Q: The target is PqqA binding protein 1: MSFDRNQVPNWRPGYRFQYEPAQKGHVLLYPEGMIKLNDSASLIGGLIDGQRDVAAIISELEQQFPGVPEVADDIEQFMEVARAEHWIVLA

The starting minibinder is: ETLFEEYLKDPEKLFHVVWNKNKPIYRELFKKRGSFDENDPEFRKRFAERVKKHFEENPEKLEKILKSQ

Modelled complex:
């Protein structure tokens, strides 16, 4: 199935994306806990601003990582997982 | 021949300048795609071919990378 790239991701209320020095990486903080993000998830999450759509995020990361085949698939996979886990909403 | 043309014609130079700028992230992204060996010349050639195509379409962006070394 094709992913609708015109959707705009935003963090669900109560989730905070921030750098955590103790983890040496980014985390998602929410009322019941913390999720440590790996480097690629941190990169994608840092572009979530509630304003740019998934197509713009893909374009940005394709420009930053030109040697990676089909990087859009990584971004779409992240968005689907984040939505299913209720980290984000897609509008 | 410009510096851009020199780098675009040399897969090893192109690989190293791009790969080394974001090495941990590149390793993570390629690990997700299965096994890879960044020391394999064929891997580096395929990587450089994708990078070359990108920069032939966006030549101003290679200049930024070379200047930021």

A: All structures and binding effects here are computed predictions, not measurements.

Q: What does mutating the binder's Pro24 to Arg, in helix 3, do?

A: Computed binding goes up. Proline only grazes the target's Asp39, whereas arginine forms a salt bridge with it. The charge pairing may help, as may removing proline from a helix. This variant becomes the parent, the design that further mutations build on.

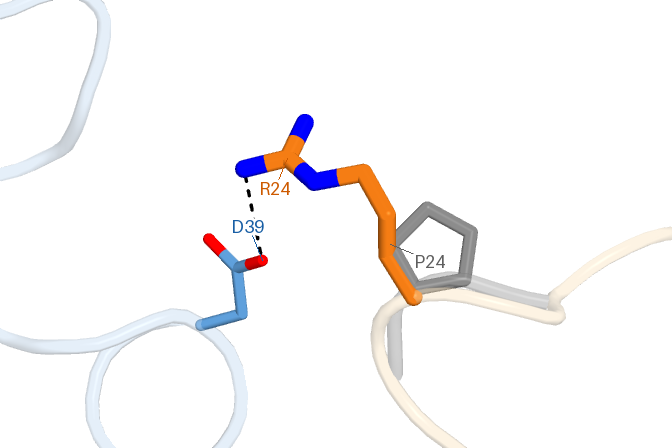
Pro24 to Arg beside target Asp39, with the old side chain gray, the new one orange and the target blue. In every panel, a dashed line is a polar contact in that particular model; a bond that most other predictions lack is treated as absent in the text.

Q: What about Glu28 to Ser in helix 3, with Val51 to Leu in helix 4?

A: The pair is computed to be favorable, and both are kept. Serine preserves glutamate's hydrogen bonding to target Ser40 without placing a negative charge beside Asp39. Leucine extends valine's contact with target Pro66 to Gly67. Either reduced repulsion or added packing could be responsible.

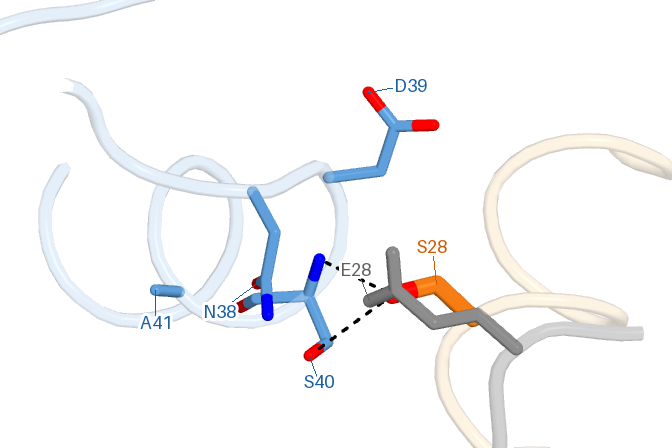
Glu28 to Ser near target Asn38, Asp39 and Ser40.

Q: And Leu29 to Phe in helix 3, with Leu66 to Ile in helix 5?

A: Predicted binding is stronger, so both join the parent. The phenylalanine ring keeps leucine's contacts with target Ser40 and Val68, gives up Phe65, and reaches Leu43, Val71 and Asp74. Binder residue 66 makes no lasting contact in either form. Fuller coverage of a largely hydrophobic patch is the likelier cause, though neither mutation is tested alone.

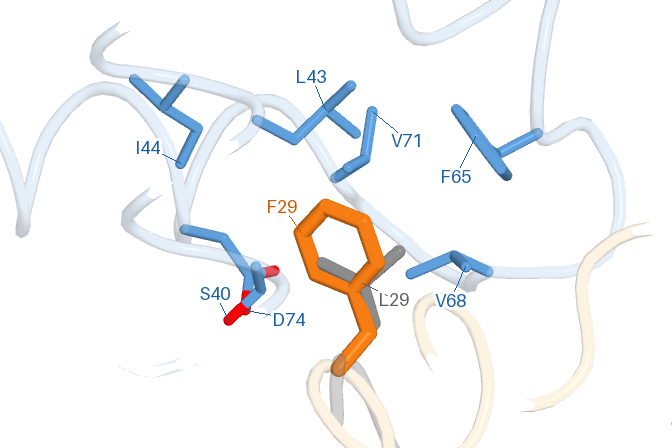
Leu29 to Phe among target Ser40, Leu43, Phe65, Val68, Val71 and Asp74.

Q: How does Asn22 to Thr, in the loop before helix 3, fare with Tyr26 to Ile in that helix?

A: It ranks far worse. In the parent, both residues rest against target Phe65, and Tyr26 also covers Gly67 and Val68. The variant cannot be placed reliably on the target, so its contacts are unknown.

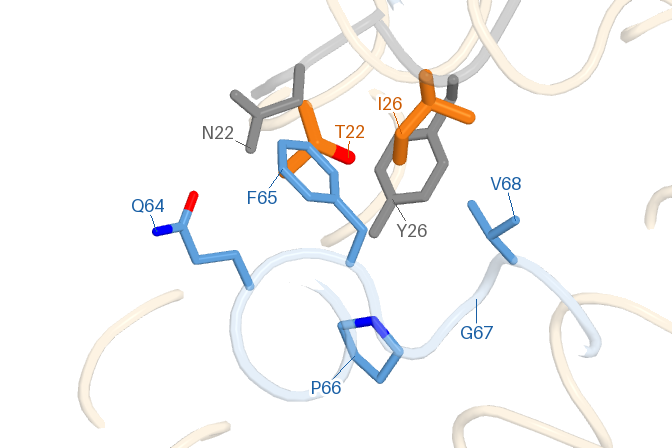
Asn22 to Thr and Tyr26 to Ile, overlaid on the parent's pose near target Phe65, Gly67 and Val68.

Q: What if the only mutation is Tyr26 to Gln?

A: Computed binding drops sharply, again with no dependable binding position. This isolates the binder's Tyr26 and suggests that the target's Phe65 to Val68 loop needs a broad ring that flexible, polar glutamine cannot replace.

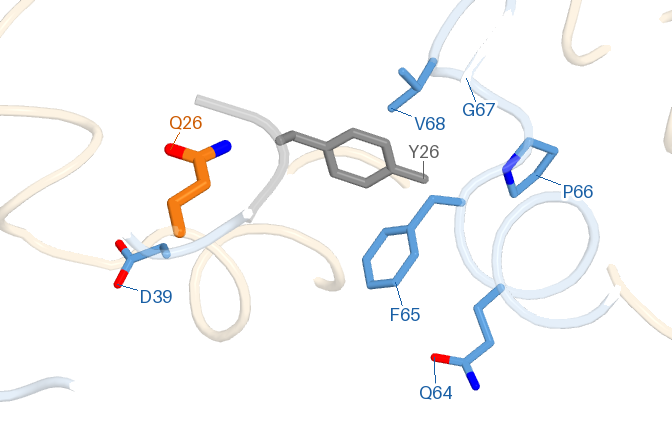
Tyr26 to Gln, overlaid on the parent's pose near target Phe65, Gly67 and Val68.

Q: What comes of Leu8 to Met in helix 1 and Lys61 to Ser in helix 5?

A: The variant ranks better and becomes the parent. Neither side chain at position 8 engages the target consistently, and serine loses the lysine's hydrogen bond and packing with target Gln63. The contacts do not explain the gain.

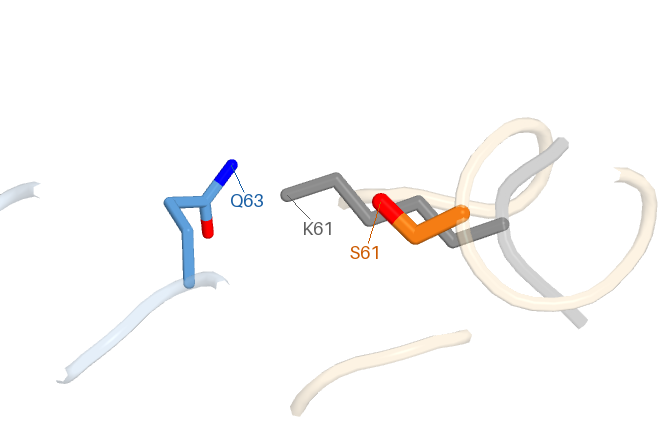
Lys61 to Ser near target Gln63.

Q: Suppose Tyr26 to Ile is paired with Ser28 to Asn?

A: Predicted binding is much weaker, and the model gives no trustworthy arrangement. The variant replaces both the ring against target Phe65 and the serine that hydrogen bonds to target Ser40. Losing Tyr26 may be enough, so asparagine's own effect is unclear.

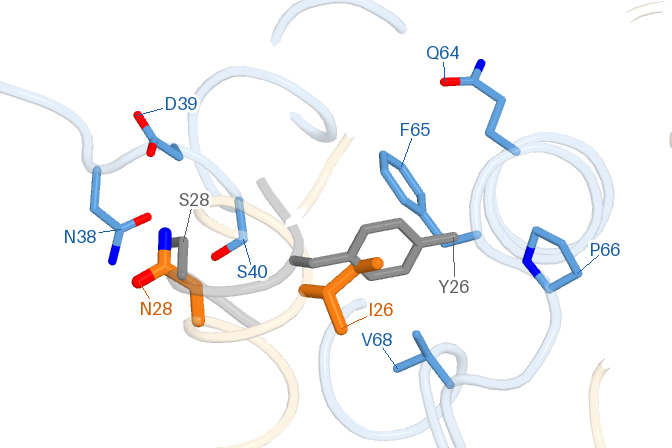
Tyr26 to Ile and Ser28 to Asn near target Asp39, Ser40, Phe65 and Val68.

Q: How does Arg24 to Tyr compare?

A: It ranks about level, and the parent stays. Arginine pairs with target Asp39 and hydrogen bonds to the backbone of the target's Lys24, while tyrosine merely brushes Asp39. The salt bridge thus looks dispensable, and the earlier gain may owe something to removing proline.

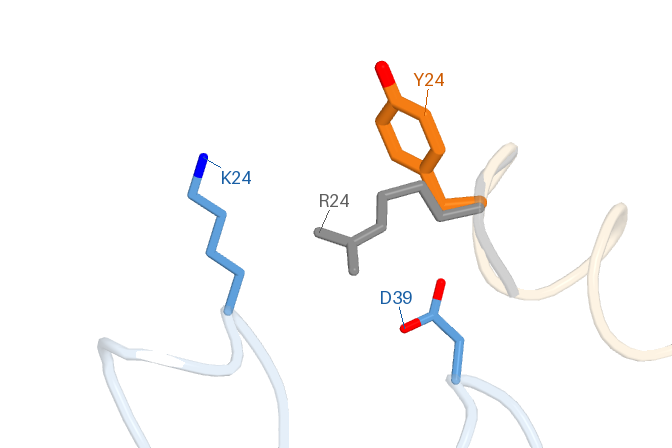
Arg24 to Tyr beside target Lys24 and Asp39.

Q: What about Asn22 to Tyr, with Arg33 to Tyr in helix 3?

A: Together they are computed to be strongly unfavorable. Position 22 still lies against target Phe65. Tyr33 keeps the hydrogen bond to the target's Pro69 backbone, but trades the salt bridge with Asp74 for a hydrogen bond. Lost charge pairing may be costly, though extra bulk at 22 could also matter.

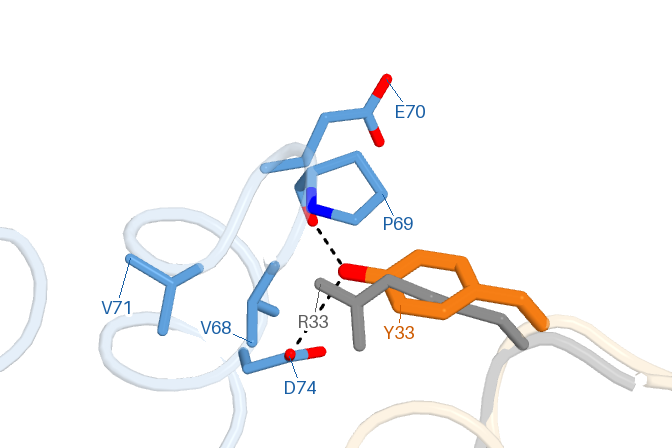
Arg33 to Tyr near target Pro69 and Asp74.

Q: And Asn22 to Gln, with Lys32 to Arg in helix 3?

A: Computed binding is essentially unchanged. Glutamine stays on target Phe65 and adds a hydrogen bond to the Gln64 backbone. Where lysine hardly reached the target, arginine forms a salt bridge with Asp74 and a hydrogen bond with Gln77. These polar contacts may only repay the cost of displacing water. Neither mutation is kept.

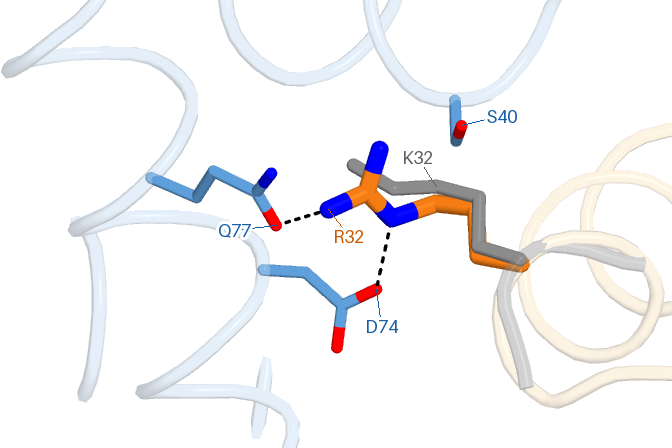
Lys32 to Arg near target Ser40, Asp74 and Gln77.

Q: What happens with Arg24 to Glu, plus His54 to Tyr in helix 4?

A: Computed binding goes down. Glutamate puts a like charge beside target Asp39, where arginine had a salt bridge. Position 54 keeps target Pro66 but shifts from Gln63 to Glu62. Repulsion is a plausible cause, although the tyrosine may contribute.

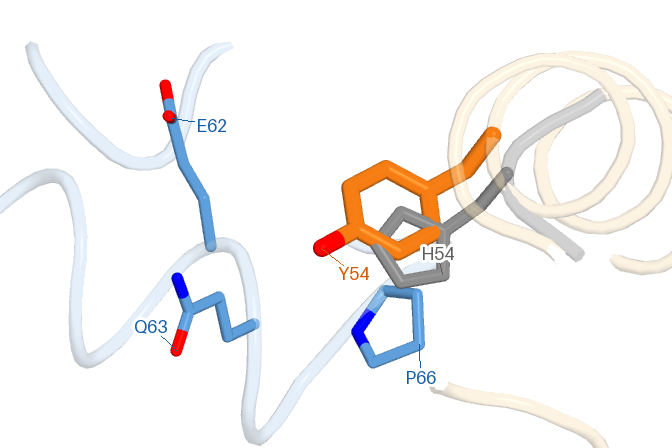
His54 to Tyr near target Glu62, Gln63 and Pro66.

Q: What is the effect of Asn58 to His, in the loop after helix 4?

A: The ranking hardly moves, so Asn58 stays. Both side chains just skim target Gln63, which suggests a peripheral position.

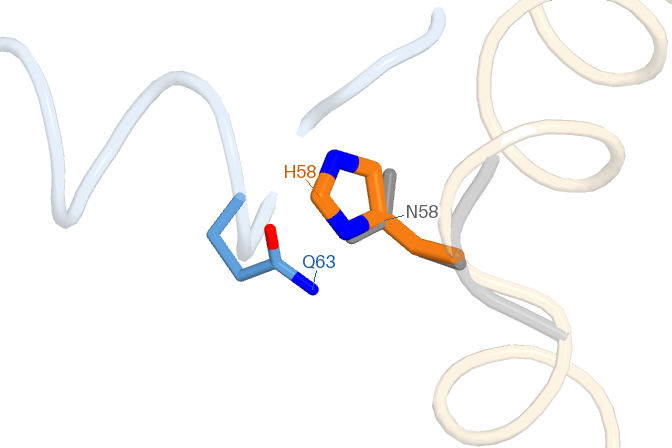
Asn58 to His beside target Gln63.

Q: How about Arg24 to Tyr, with neighboring Ile25 to Trp?

A: This variant ranks much worse. Tyr24 hydrogen bonds to target Asp39 in place of the salt bridge. Tryptophan retains isoleucine's contacts with target Leu43 and Phe65 and adds Asp39, while binder Ser28 loses its Asp39 contact and its hydrogen bonding to Ser40. Since Tyr24 alone is neutral, the bulky tryptophan probably disturbs the helix's fit, at least in this pairing.

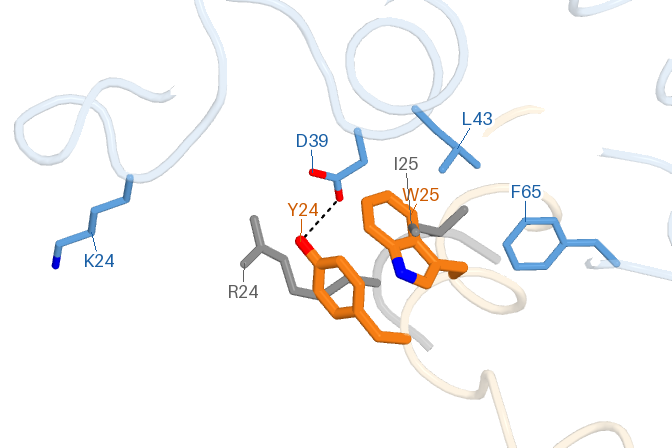
Arg24 to Tyr and Ile25 to Trp near target Lys24, Asp39, Leu43 and Phe65.

Q: And Ile25 to Val?

A: Predicted binding is about the same. The shorter side chain loses target Leu43 but holds Phe65, which binder Phe29 now also touches, perhaps compensating. The parent keeps isoleucine.

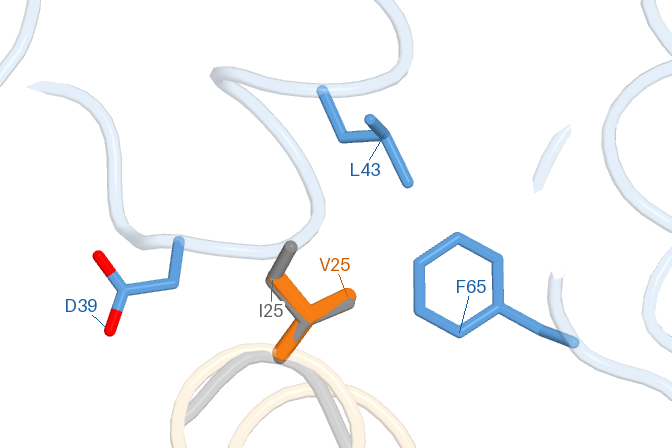
Ile25 to Val near target Asp39, Leu43 and Phe65.

Q: What does Phe30 to Trp, in helix 3, do?

A: It is computed to be neutral and is not adopted. Both rings lie against target Val68 and Pro69, and tryptophan's extra reach to Gly67 brings no evident benefit.

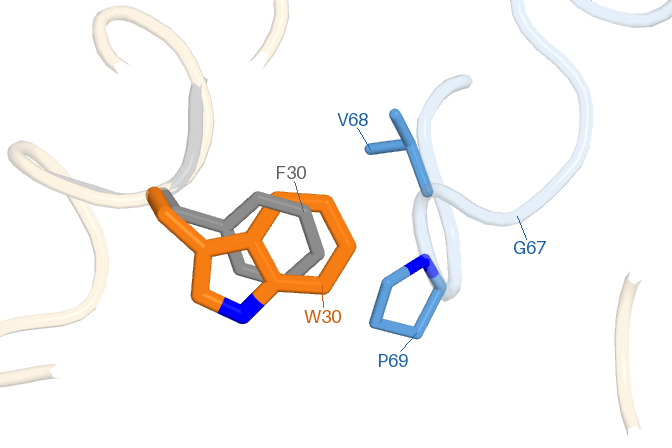
Phe30 to Trp beside target Gly67, Val68 and Pro69.

Q: What about Phe30 to Leu with Arg33 to Lys?

A: Computed binding holds steady, and the parent remains. Leucine loses target Val68 but keeps Pro69. Lysine preserves the salt bridge to target Asp74 and the hydrogen bond to the Pro69 backbone, and also bonds to the Glu70 backbone. This fits the idea that positive charge is what matters at 33.

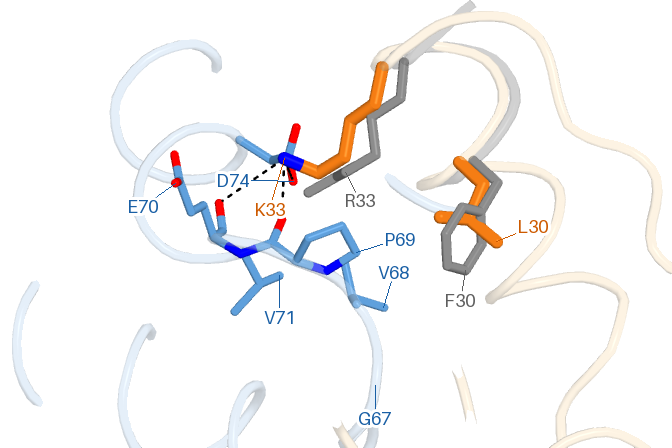
Phe30 to Leu and Arg33 to Lys near target Val68, Pro69, Glu70 and Asp74.

Q: And Phe29 to Trp?

A: Predicted binding is weaker. Tryptophan touches much the same target patch but exchanges Leu43 for Ile44, and binder Ser28 no longer nestles against target Ser40. The larger ring may overfill the site.

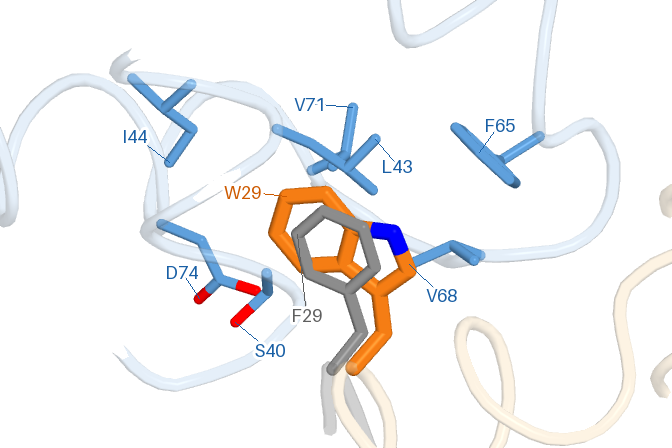
Phe29 to Trp among target Ser40, Leu43, Ile44, Val68, Val71 and Asp74.

Q: Which design ranks best overall?

A: The current parent, which ranks far better than the start. It carries Leu8 to Met, Pro24 to Arg, Glu28 to Ser, Leu29 to Phe, Val51 to Leu, Lys61 to Ser and Leu66 to Ile.

Its sequence is: ETLFEEYMKDPEKLFHVVWNKNKRIYRSFFKKRGSFDENDPEFRKRFAERLKKHFEENPESLEKIIKSQ

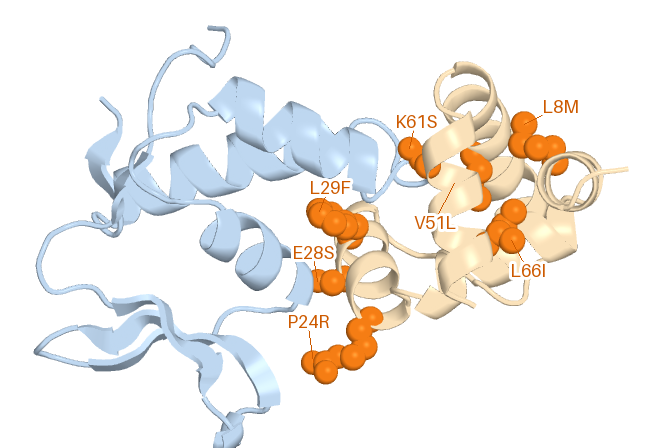
The final complex, with the target pale blue, the binder pale orange and the mutated side chains as orange spheres.

Q: What does this target want from a binder?

A: The predictions favor hydrophobic coverage of the target's Phe65 to Pro69 loop and the patch around Leu43 and Val71. Binder helix 3 supplies much of it through tyrosine at 26, phenylalanine at 29, a modest branched side chain at 25 and a hydrophobic residue of adaptable size at 30. From helix 4, Phe47, Arg50, Leu51, His54 and Phe55 line the same loop.

Around that core, they favor a positive charge at binder position 33 for target Asp74, a small hydrogen-bonding residue at 28 for target Ser40, and arginine or tyrosine at 24 by target Asp39. They argue against replacing Tyr26 or putting tryptophan at 29. On the less direct evidence of paired mutations, they also disfavor acidic residues near target Asp39, tryptophan at 25, and tyrosines at 22 and 33 together.